Antibody Fv variants against a YokE-like PH domain-containing protein

The target is a YokE-like PH domain-containing protein from Mammaliicoccus, or possibly one domain of it. The site spans helices, strands and loops, and mixes acidic residues with aromatic and aliphatic ones.

Target sequence: MDKFDEMYDKTDYSHMSVLYKTTALVTINEDCKGDCGLFINDMFIVILNKKCDESYFLVSLHNITQKNGFLSKKAILEFPIEEDKVTIDFSFAKDRDNFIDSLNGMIESIRQKHEEEIEKERQEEYKKRDKKNIKRNALICLTKN

Starting Fv: VH: QVQLQESGPGLVKPSETLSLTCTVSGFSVSSYALHWVRQAPGKGLEWLGVIRKSGITNYNTPFTSRLTISVDTSKNQFSLKLSSVTAADTAVYYCARAKGSAFDHWGQGTLVTVSS VL: EIVLTQSPDFQSVTPKEKVTITCRASQSVFKLLHWYQQKPDQSPKLLIKHVKILKSGIPSRFSGSGSGTDFTLTINSLEAEDAATYYCQQSTDRQYTFGQGTKLEIK

This is the structural model for those sequences.
Amino acid sequence: MDKFDEMYDKTDYSHMSVLYKTTALVTINEDCKGDCGLFINDMFIVILNKKCDESYFLVSLHNITQKNGFLSKKAILEFPIEEDKVTIDFSFAKDRDNFIDSLNGMIESIRQKHEEEIEKERQEEYKKRDKKNIKRNALICLTKN
Amino acid sequence: QVQLQESGPGLVKPSETLSLTCTVSGFSVSSYALHWVRQAPGKGLEWLGVIRKSGITNYNTPFTSRLTISVDTSKNQFSLKLSSVTAADTAVYYCARAKGSAFDHWGQGTLVTVSS
Amino acid sequence: EIVLTQSPDFQSVTPKEKVTITCRASQSVFKLLHWYQQKPDQSPKLLIKHVKILKSGIPSRFSGSGSGTDFTLTINSLEAEDAATYYCQQSTDRQYTFGQGTKLEIK
């Protein structure tokens, strides 16, 4: 884990707090597979080893598929906007289940915060339009007299 | 060291097909989504399209009937063909690599002039 | 199609001053909004991805903020080398778009 922590400190995300971290066997493509550090901050899952420096926007996660094989407990994360599938192989189902529960909890929190931000912007625009209409209507009333 | 380099004819006659190749190094064309973006002289950036890792393409809507993006994994290259060109297609053409959905590396650009 | 409208189109700015550029989307792009810098006769260069994540090697005077539809690029203390055209770009679906650009010049 310590070597992966050093890699994280060199990424674009070095100033973002790590909310969850683990190690696992990861497969993304020919250039990114093997033992990786997995880091979750408040926006991204970041996947690192010597050959791999990949990050995925958590809100982009479309689907999580679980597969059980002989001595294999896999989670497959689909990121259609980034156009990747991230296959994570855990030694034990408990570790996979804990990872998935943590990931879903963080994604839900991020999506909820984003929806609240959009609603605030929509309400502020509505209030500005109402202020303009009230002021304009008052002016029209005065000038008719 | 990640690099992209556009190549192809700098002059194309109207109604003909514009054909460009992007040669990449430092990564495999099969590992990233690969894009074409153009910029008419004095104008802004215009996204043309992408070839995805799977080989699936998506094109900017005005170009769907004229644009083809393809990949040659044996040469580590991807290509642009734009048919039935007019003077409006005169631009600097860039190839770019997406990491996630942001363009983290760009070619130097090549000017293509469509002369009537 | 998602239209990105930048403001202003052009700005002449005194060095060391704060500069603010806005990008407004015609519909929500979540945090799939990115900023590029393009100097004359050069390729665009990624500055900021996902609204606020500064690319490694980009000076800390650059920052990004916003969410949903309204986004801001800020240069807290303008340097002469920051004279360039700046573009926002969205990647929410399979139809990517750029803003029209904002040109900054030094007074």

All structures and binding effects described here come from computational prediction, not from experiment. Numbering is sequential along each chain; binder residues are marked VH or VL, and all others belong to the target. Each trial is compared with the parent, the best design so far.

1. The edit L to R at VL position 32, in CDR-L1, is predicted to strengthen binding. Arginine keeps the leucine's contact with F57 and adds a hydrogen bond to S60, while VH R52 gains one to the I81 backbone. A long side chain with a polar tip probably helps by reaching a partner beyond the aromatic ring. This variant becomes the parent.

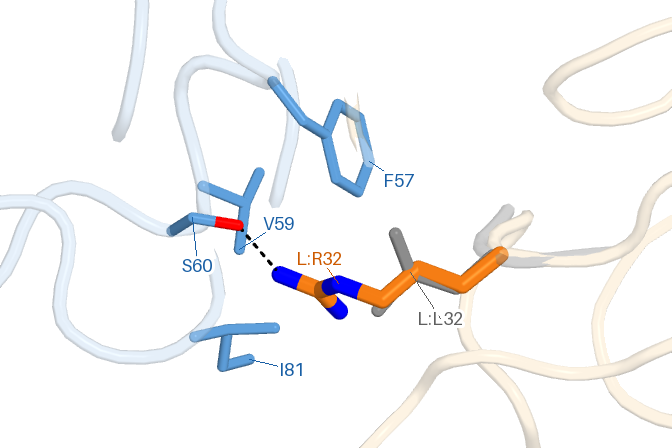
L to R at VL position 32 near F57 and S60, with the old side chain gray, the new one orange and target residues blue. Each close-up shows one of several predicted models, with close polar atoms joined by dashes; the discussion ignores those that don't recur across predictions.

2. Changing R to L at VH position 52, in CDR-H2, is predicted to weaken binding sharply. The arginine lies against E83, forms a salt bridge with it and hydrogen-bonds to the I81 backbone. Leucine can supply neither polar interaction, which may be why the variant cannot be placed reliably on the target. The parent stays.

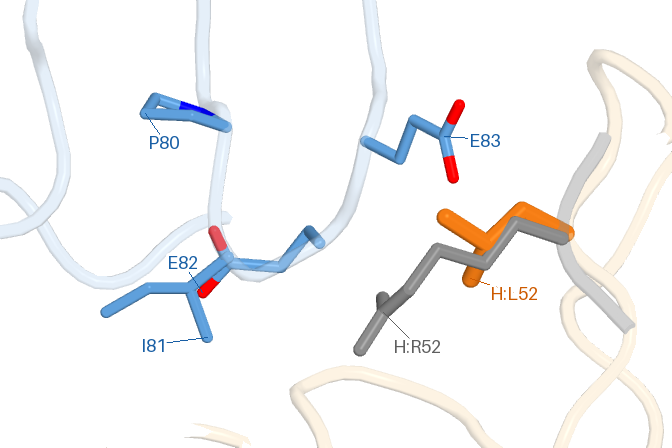
R to L at VH position 52, overlaid on the parent's pose near I81 and E83.

3. Together, R to L at VH position 52, R to K at VL position 32 and K to H at VL position 55 score far below the parent. The original residues engage I81 and E83, engage F57 and S60, and graze D12, respectively. No dependable pose emerges. The VH edit could suffice to explain this, given trial 2, so the VL edits cannot be judged. None is kept.

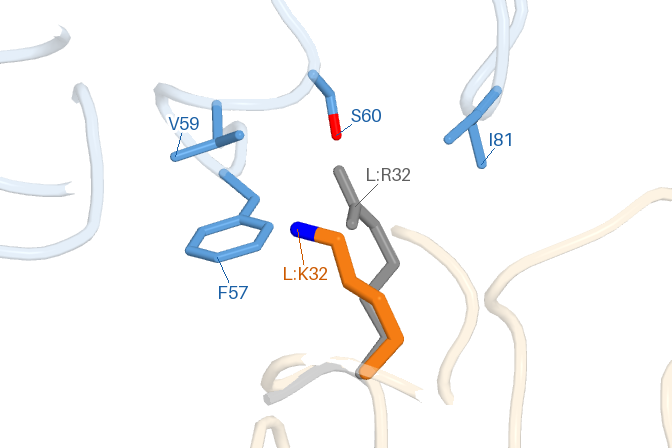
R to K at VL position 32, overlaid on the parent's pose near F57 and S60.

4. With S to T at VL position 28, in CDR-L1, the Fv is less likely to bind, by the model. Either residue only brushes H114. Elsewhere, VL S56 loses a hydrogen bond to D12 and VL K52 approaches the like-charged K113. These shifts may outweigh a new salt bridge from VH K99 to D53, and serine is retained.

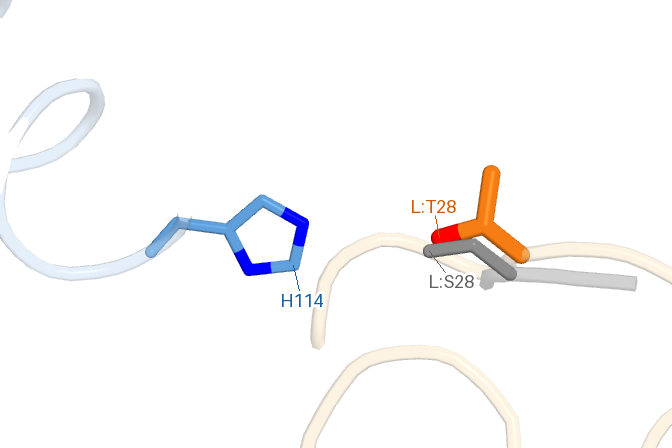
S to T at VL position 28, beside H114.

5. The edit S to H at VH position 101, in CDR-H3, is predicted to destabilize the complex severely. Serine makes marginal contact with I81, and the histidine variant has no trustworthy placement. The ring may be too bulky for the space beside this target loop. The edit is dropped.

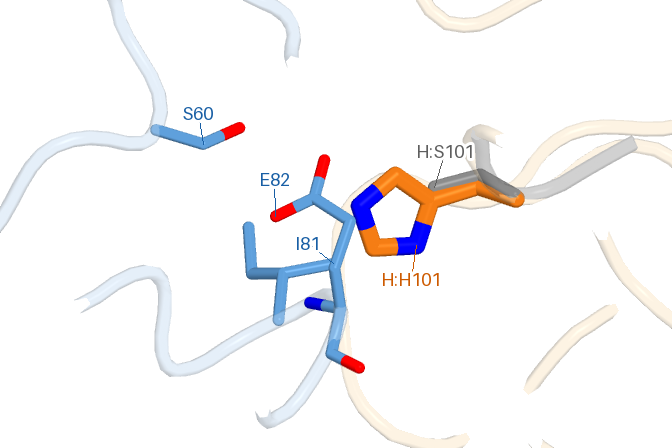
S to H at VH position 101, overlaid on the parent's pose near S60, I81 and E82.

6. Changing T to W at VL position 92, in CDR-L3, is predicted to diminish binding. Threonine lightly touches I81, whereas the larger tryptophan finds no lasting partner. VH R52 also loses its salt bridge to E83, a plausible indirect cost despite added VL contacts with F57 and M43. The parent is unchanged.

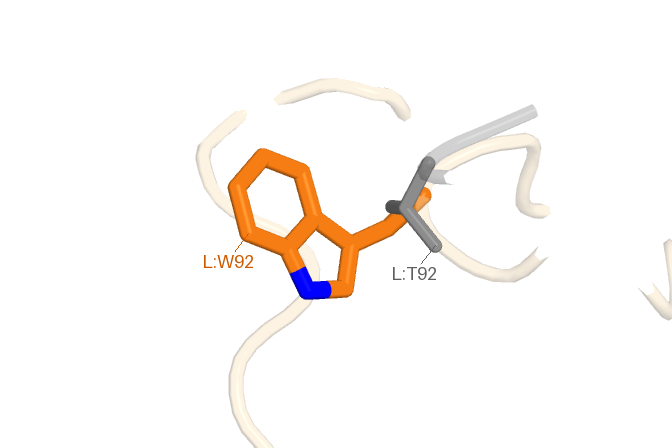
T to W at VL position 92, with no target residue near enough to draw.

7. A variant combining Y to G at VH position 32, F to S at VL position 30 and R to L at VL position 32 scores below the parent. Glycine loses the tyrosine's hydrogen bond to E54. The phenylalanine nestles among F57, V59, I110, R111 and H114, whereas serine only skims F57 and H114. Leucine keeps F57 but gives up S60. Each loss may contribute, though only the last has been compared alone, in trial 1. The set is discarded.

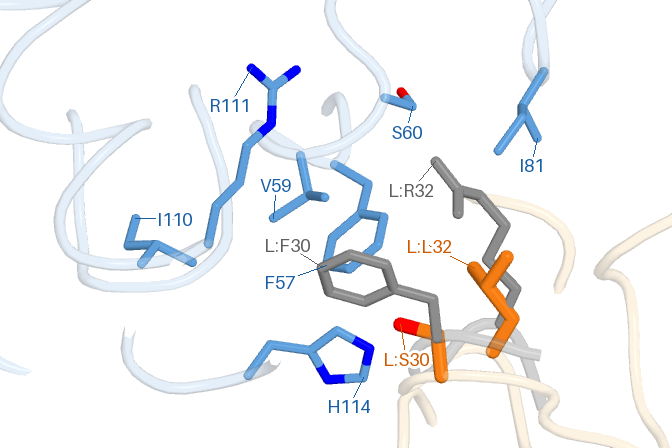
F to S at VL position 30 and R to L at VL position 32, near F57, V59, S60 and H114.

8. The edit S to T at VH position 28, in CDR-H1, leaves predicted binding about the same. Serine hydrogen-bonds to E30 and, through its backbone, to D31, while threonine holds no consistent contact. Those bonds therefore seem to contribute little. The parent keeps serine.

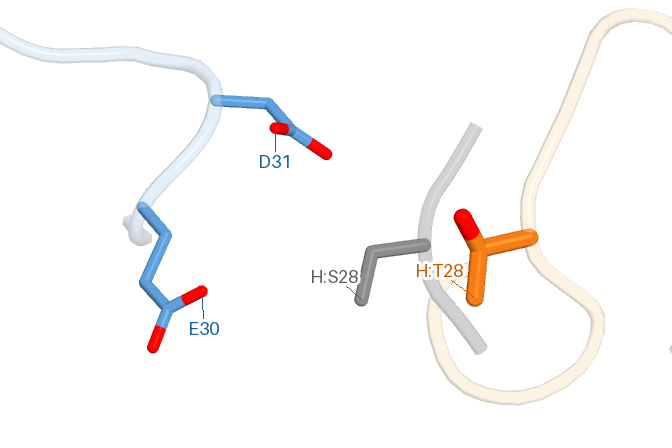
S to T at VH position 28, near E30 and D31.

9. Changing F to D at VL position 30 is predicted to weaken binding. The ring's broad packing shrinks to glancing contacts with F57, V59 and H114, and VH R52 loses its bond to the I81 backbone. A short, charged side chain probably covers this largely nonpolar patch poorly, consistent with the serine in trial 7. Phenylalanine stays.

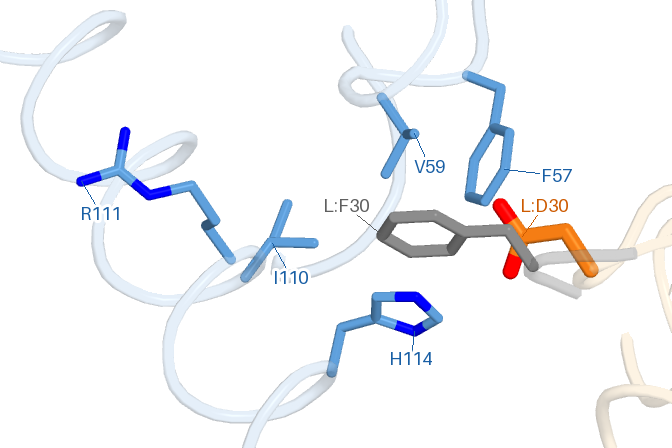
F to D at VL position 30, among F57, V59, I110, R111 and H114.

10. The edit I to V at VL position 53, in CDR-L2, is predicted to stabilize the complex. Valine still rests against D12, Y13 and M16 but no longer reaches F44. Neighboring VL K52 gains a salt bridge to D42 and contact with M43, and VL S67 meets E117, although VH Y32 loses its bond to E54. The smaller side chain may let the loop settle more favorably. This variant is the new parent.

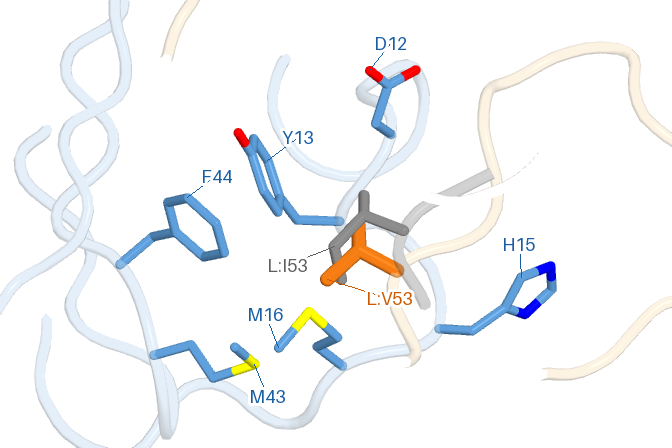
I to V at VL position 53, near D12, Y13, M16 and F44.

11. With R to W at VL position 32, the design scores about level with the parent. Tryptophan retains F57 and trades the S60 hydrogen bond for contact with I81. Taken with trial 1, this suggests that either a polar or a nonpolar contact beyond F57 can serve. Arginine is carried forward.

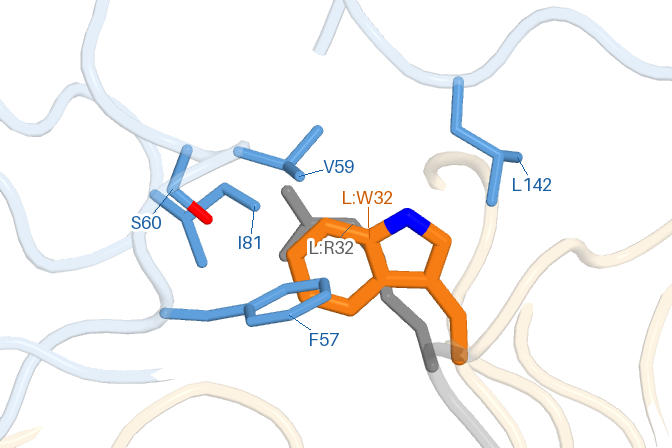
R to W at VL position 32, near F57, S60 and I81.

12. Changing S to N at VL position 28 is predicted to diminish binding greatly. In the current parent, serine hydrogen-bonds to H114; asparagine instead sits at the fringe of I118 and E121. VL F30 also loses contact with V59 and R111. As threonine also fares worse, a larger residue here may disturb how CDR-L1 sits. The edit is not kept.

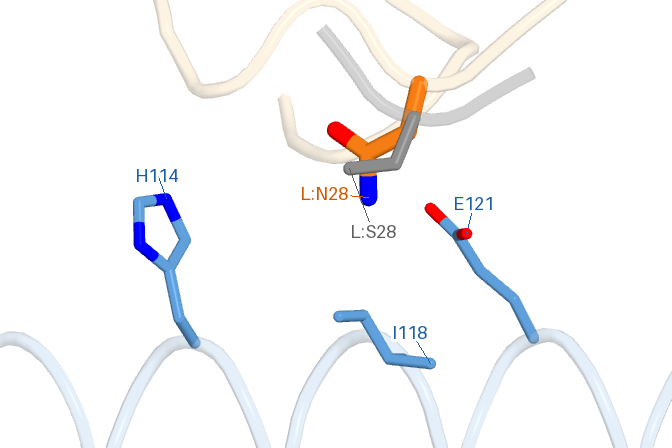
S to N at VL position 28, near H114, I118 and E121.

13. Combining K to Q at VH position 99, R to K at VL position 32 and V to T at VL position 53 makes the Fv far less likely to bind, by the model. In the parent, these residues respectively bond to the D53 backbone, engage F57 and S60, and lie against D12, Y13 and M16. Lost charge, shorter reach and added polarity could each matter, but the pose is too uncertain to assign a cause. The parent stands.

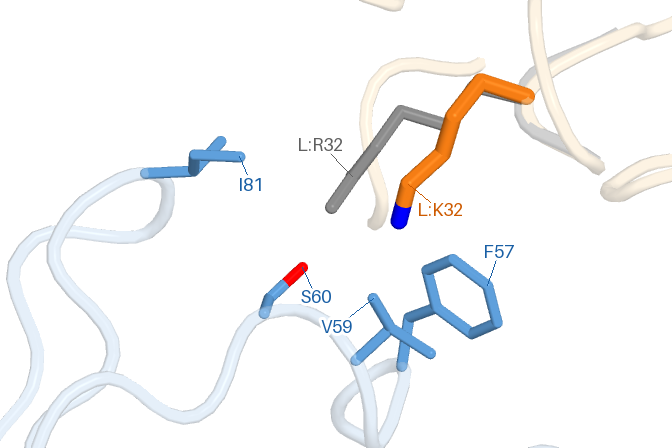
R to K at VL position 32, superimposed on the parent's pose beside F57, V59, S60 and I81.

14. Jointly, Y to R at VH position 32, A to P at VH position 102 and R to L at VL position 94 are predicted to boost binding. In CDR-H1, arginine forms a salt bridge with E54, where the parent's tyrosine has no stable contact. The other positions, in CDR-H3 and CDR-L3, lack persistent target contacts before and after. The salt bridge is a plausible contributor, but effects on loop shape cannot be separated from it. All three edits enter the parent.

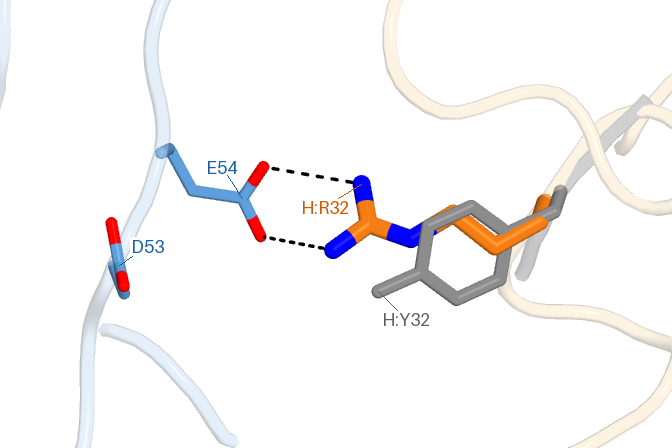
Y to R at VH position 32, near D53 and E54.

15. A variant with K to H at VH position 53, F to N at VL position 30 and H to L at VL position 50 scores far below the parent. The new histidine contacts E83 but replaces the salt bridge to D84 with a hydrogen bond. Asparagine loses V59 and R111 and scarcely reaches H114, while leucine keeps F44 and F57 but loses M43. Poorer charge pairing and packing probably combine, and the edits are dropped.

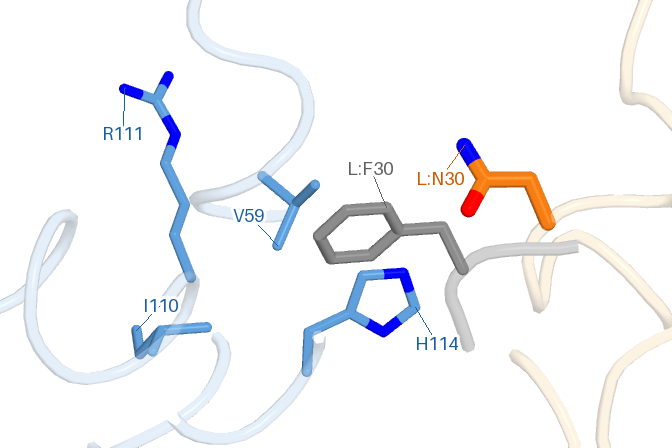
F to N at VL position 30, near V59, I110, R111 and H114.

The best design is that of trial 14, which also carries the edits of trials 1 and 10. It scores far above the start, and its interface is predicted with confidence.

Final Fv: VH: QVQLQESGPGLVKPSETLSLTCTVSGFSVSSRALHWVRQAPGKGLEWLGVIRKSGITNYNTPFTSRLTISVDTSKNQFSLKLSSVTAADTAVYYCARAKGSPFDHWGQGTLVTVSS VL: EIVLTQSPDFQSVTPKEKVTITCRASQSVFKRLHWYQQKPDQSPKLLIKHVKVLKSGIPSRFSGSGSGTDFTLTINSLEAEDAATYYCQQSTDLQYTFGQGTKLEIK

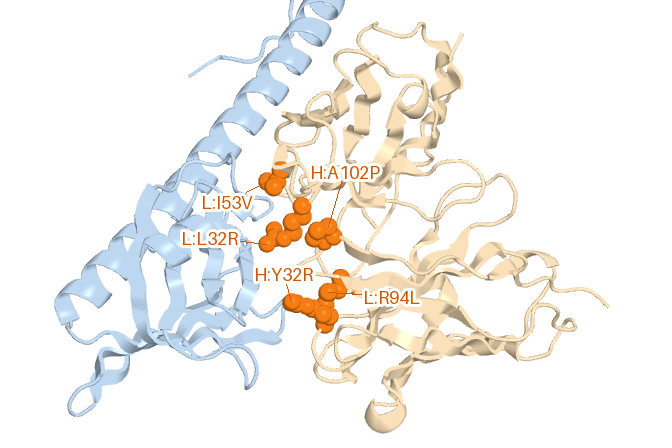
The final complex, with the target pale blue, the binder pale orange and side chains that differ from the start as orange spheres.

The predictions favor basic side chains facing the target's acidic residues. The clearest case is VH R52 at E83; VH K53 at D84 and VH R32 at E54 fit the pattern but are varied only in combinations. VL lysines also pair with D12, D42 and E117 in the modelled complex. On the nonpolar surface, the predictions favor an aromatic ring at VL position 30, a large residue such as arginine or tryptophan against F57 at VL position 32, and valine over isoleucine at VL position 53. They disfavor enlarging the serines at VL position 28 and VH position 101, placing tryptophan at VL position 92, making VL position 30 small and polar, or exchanging the charge at VH position 52 for a nonpolar side chain.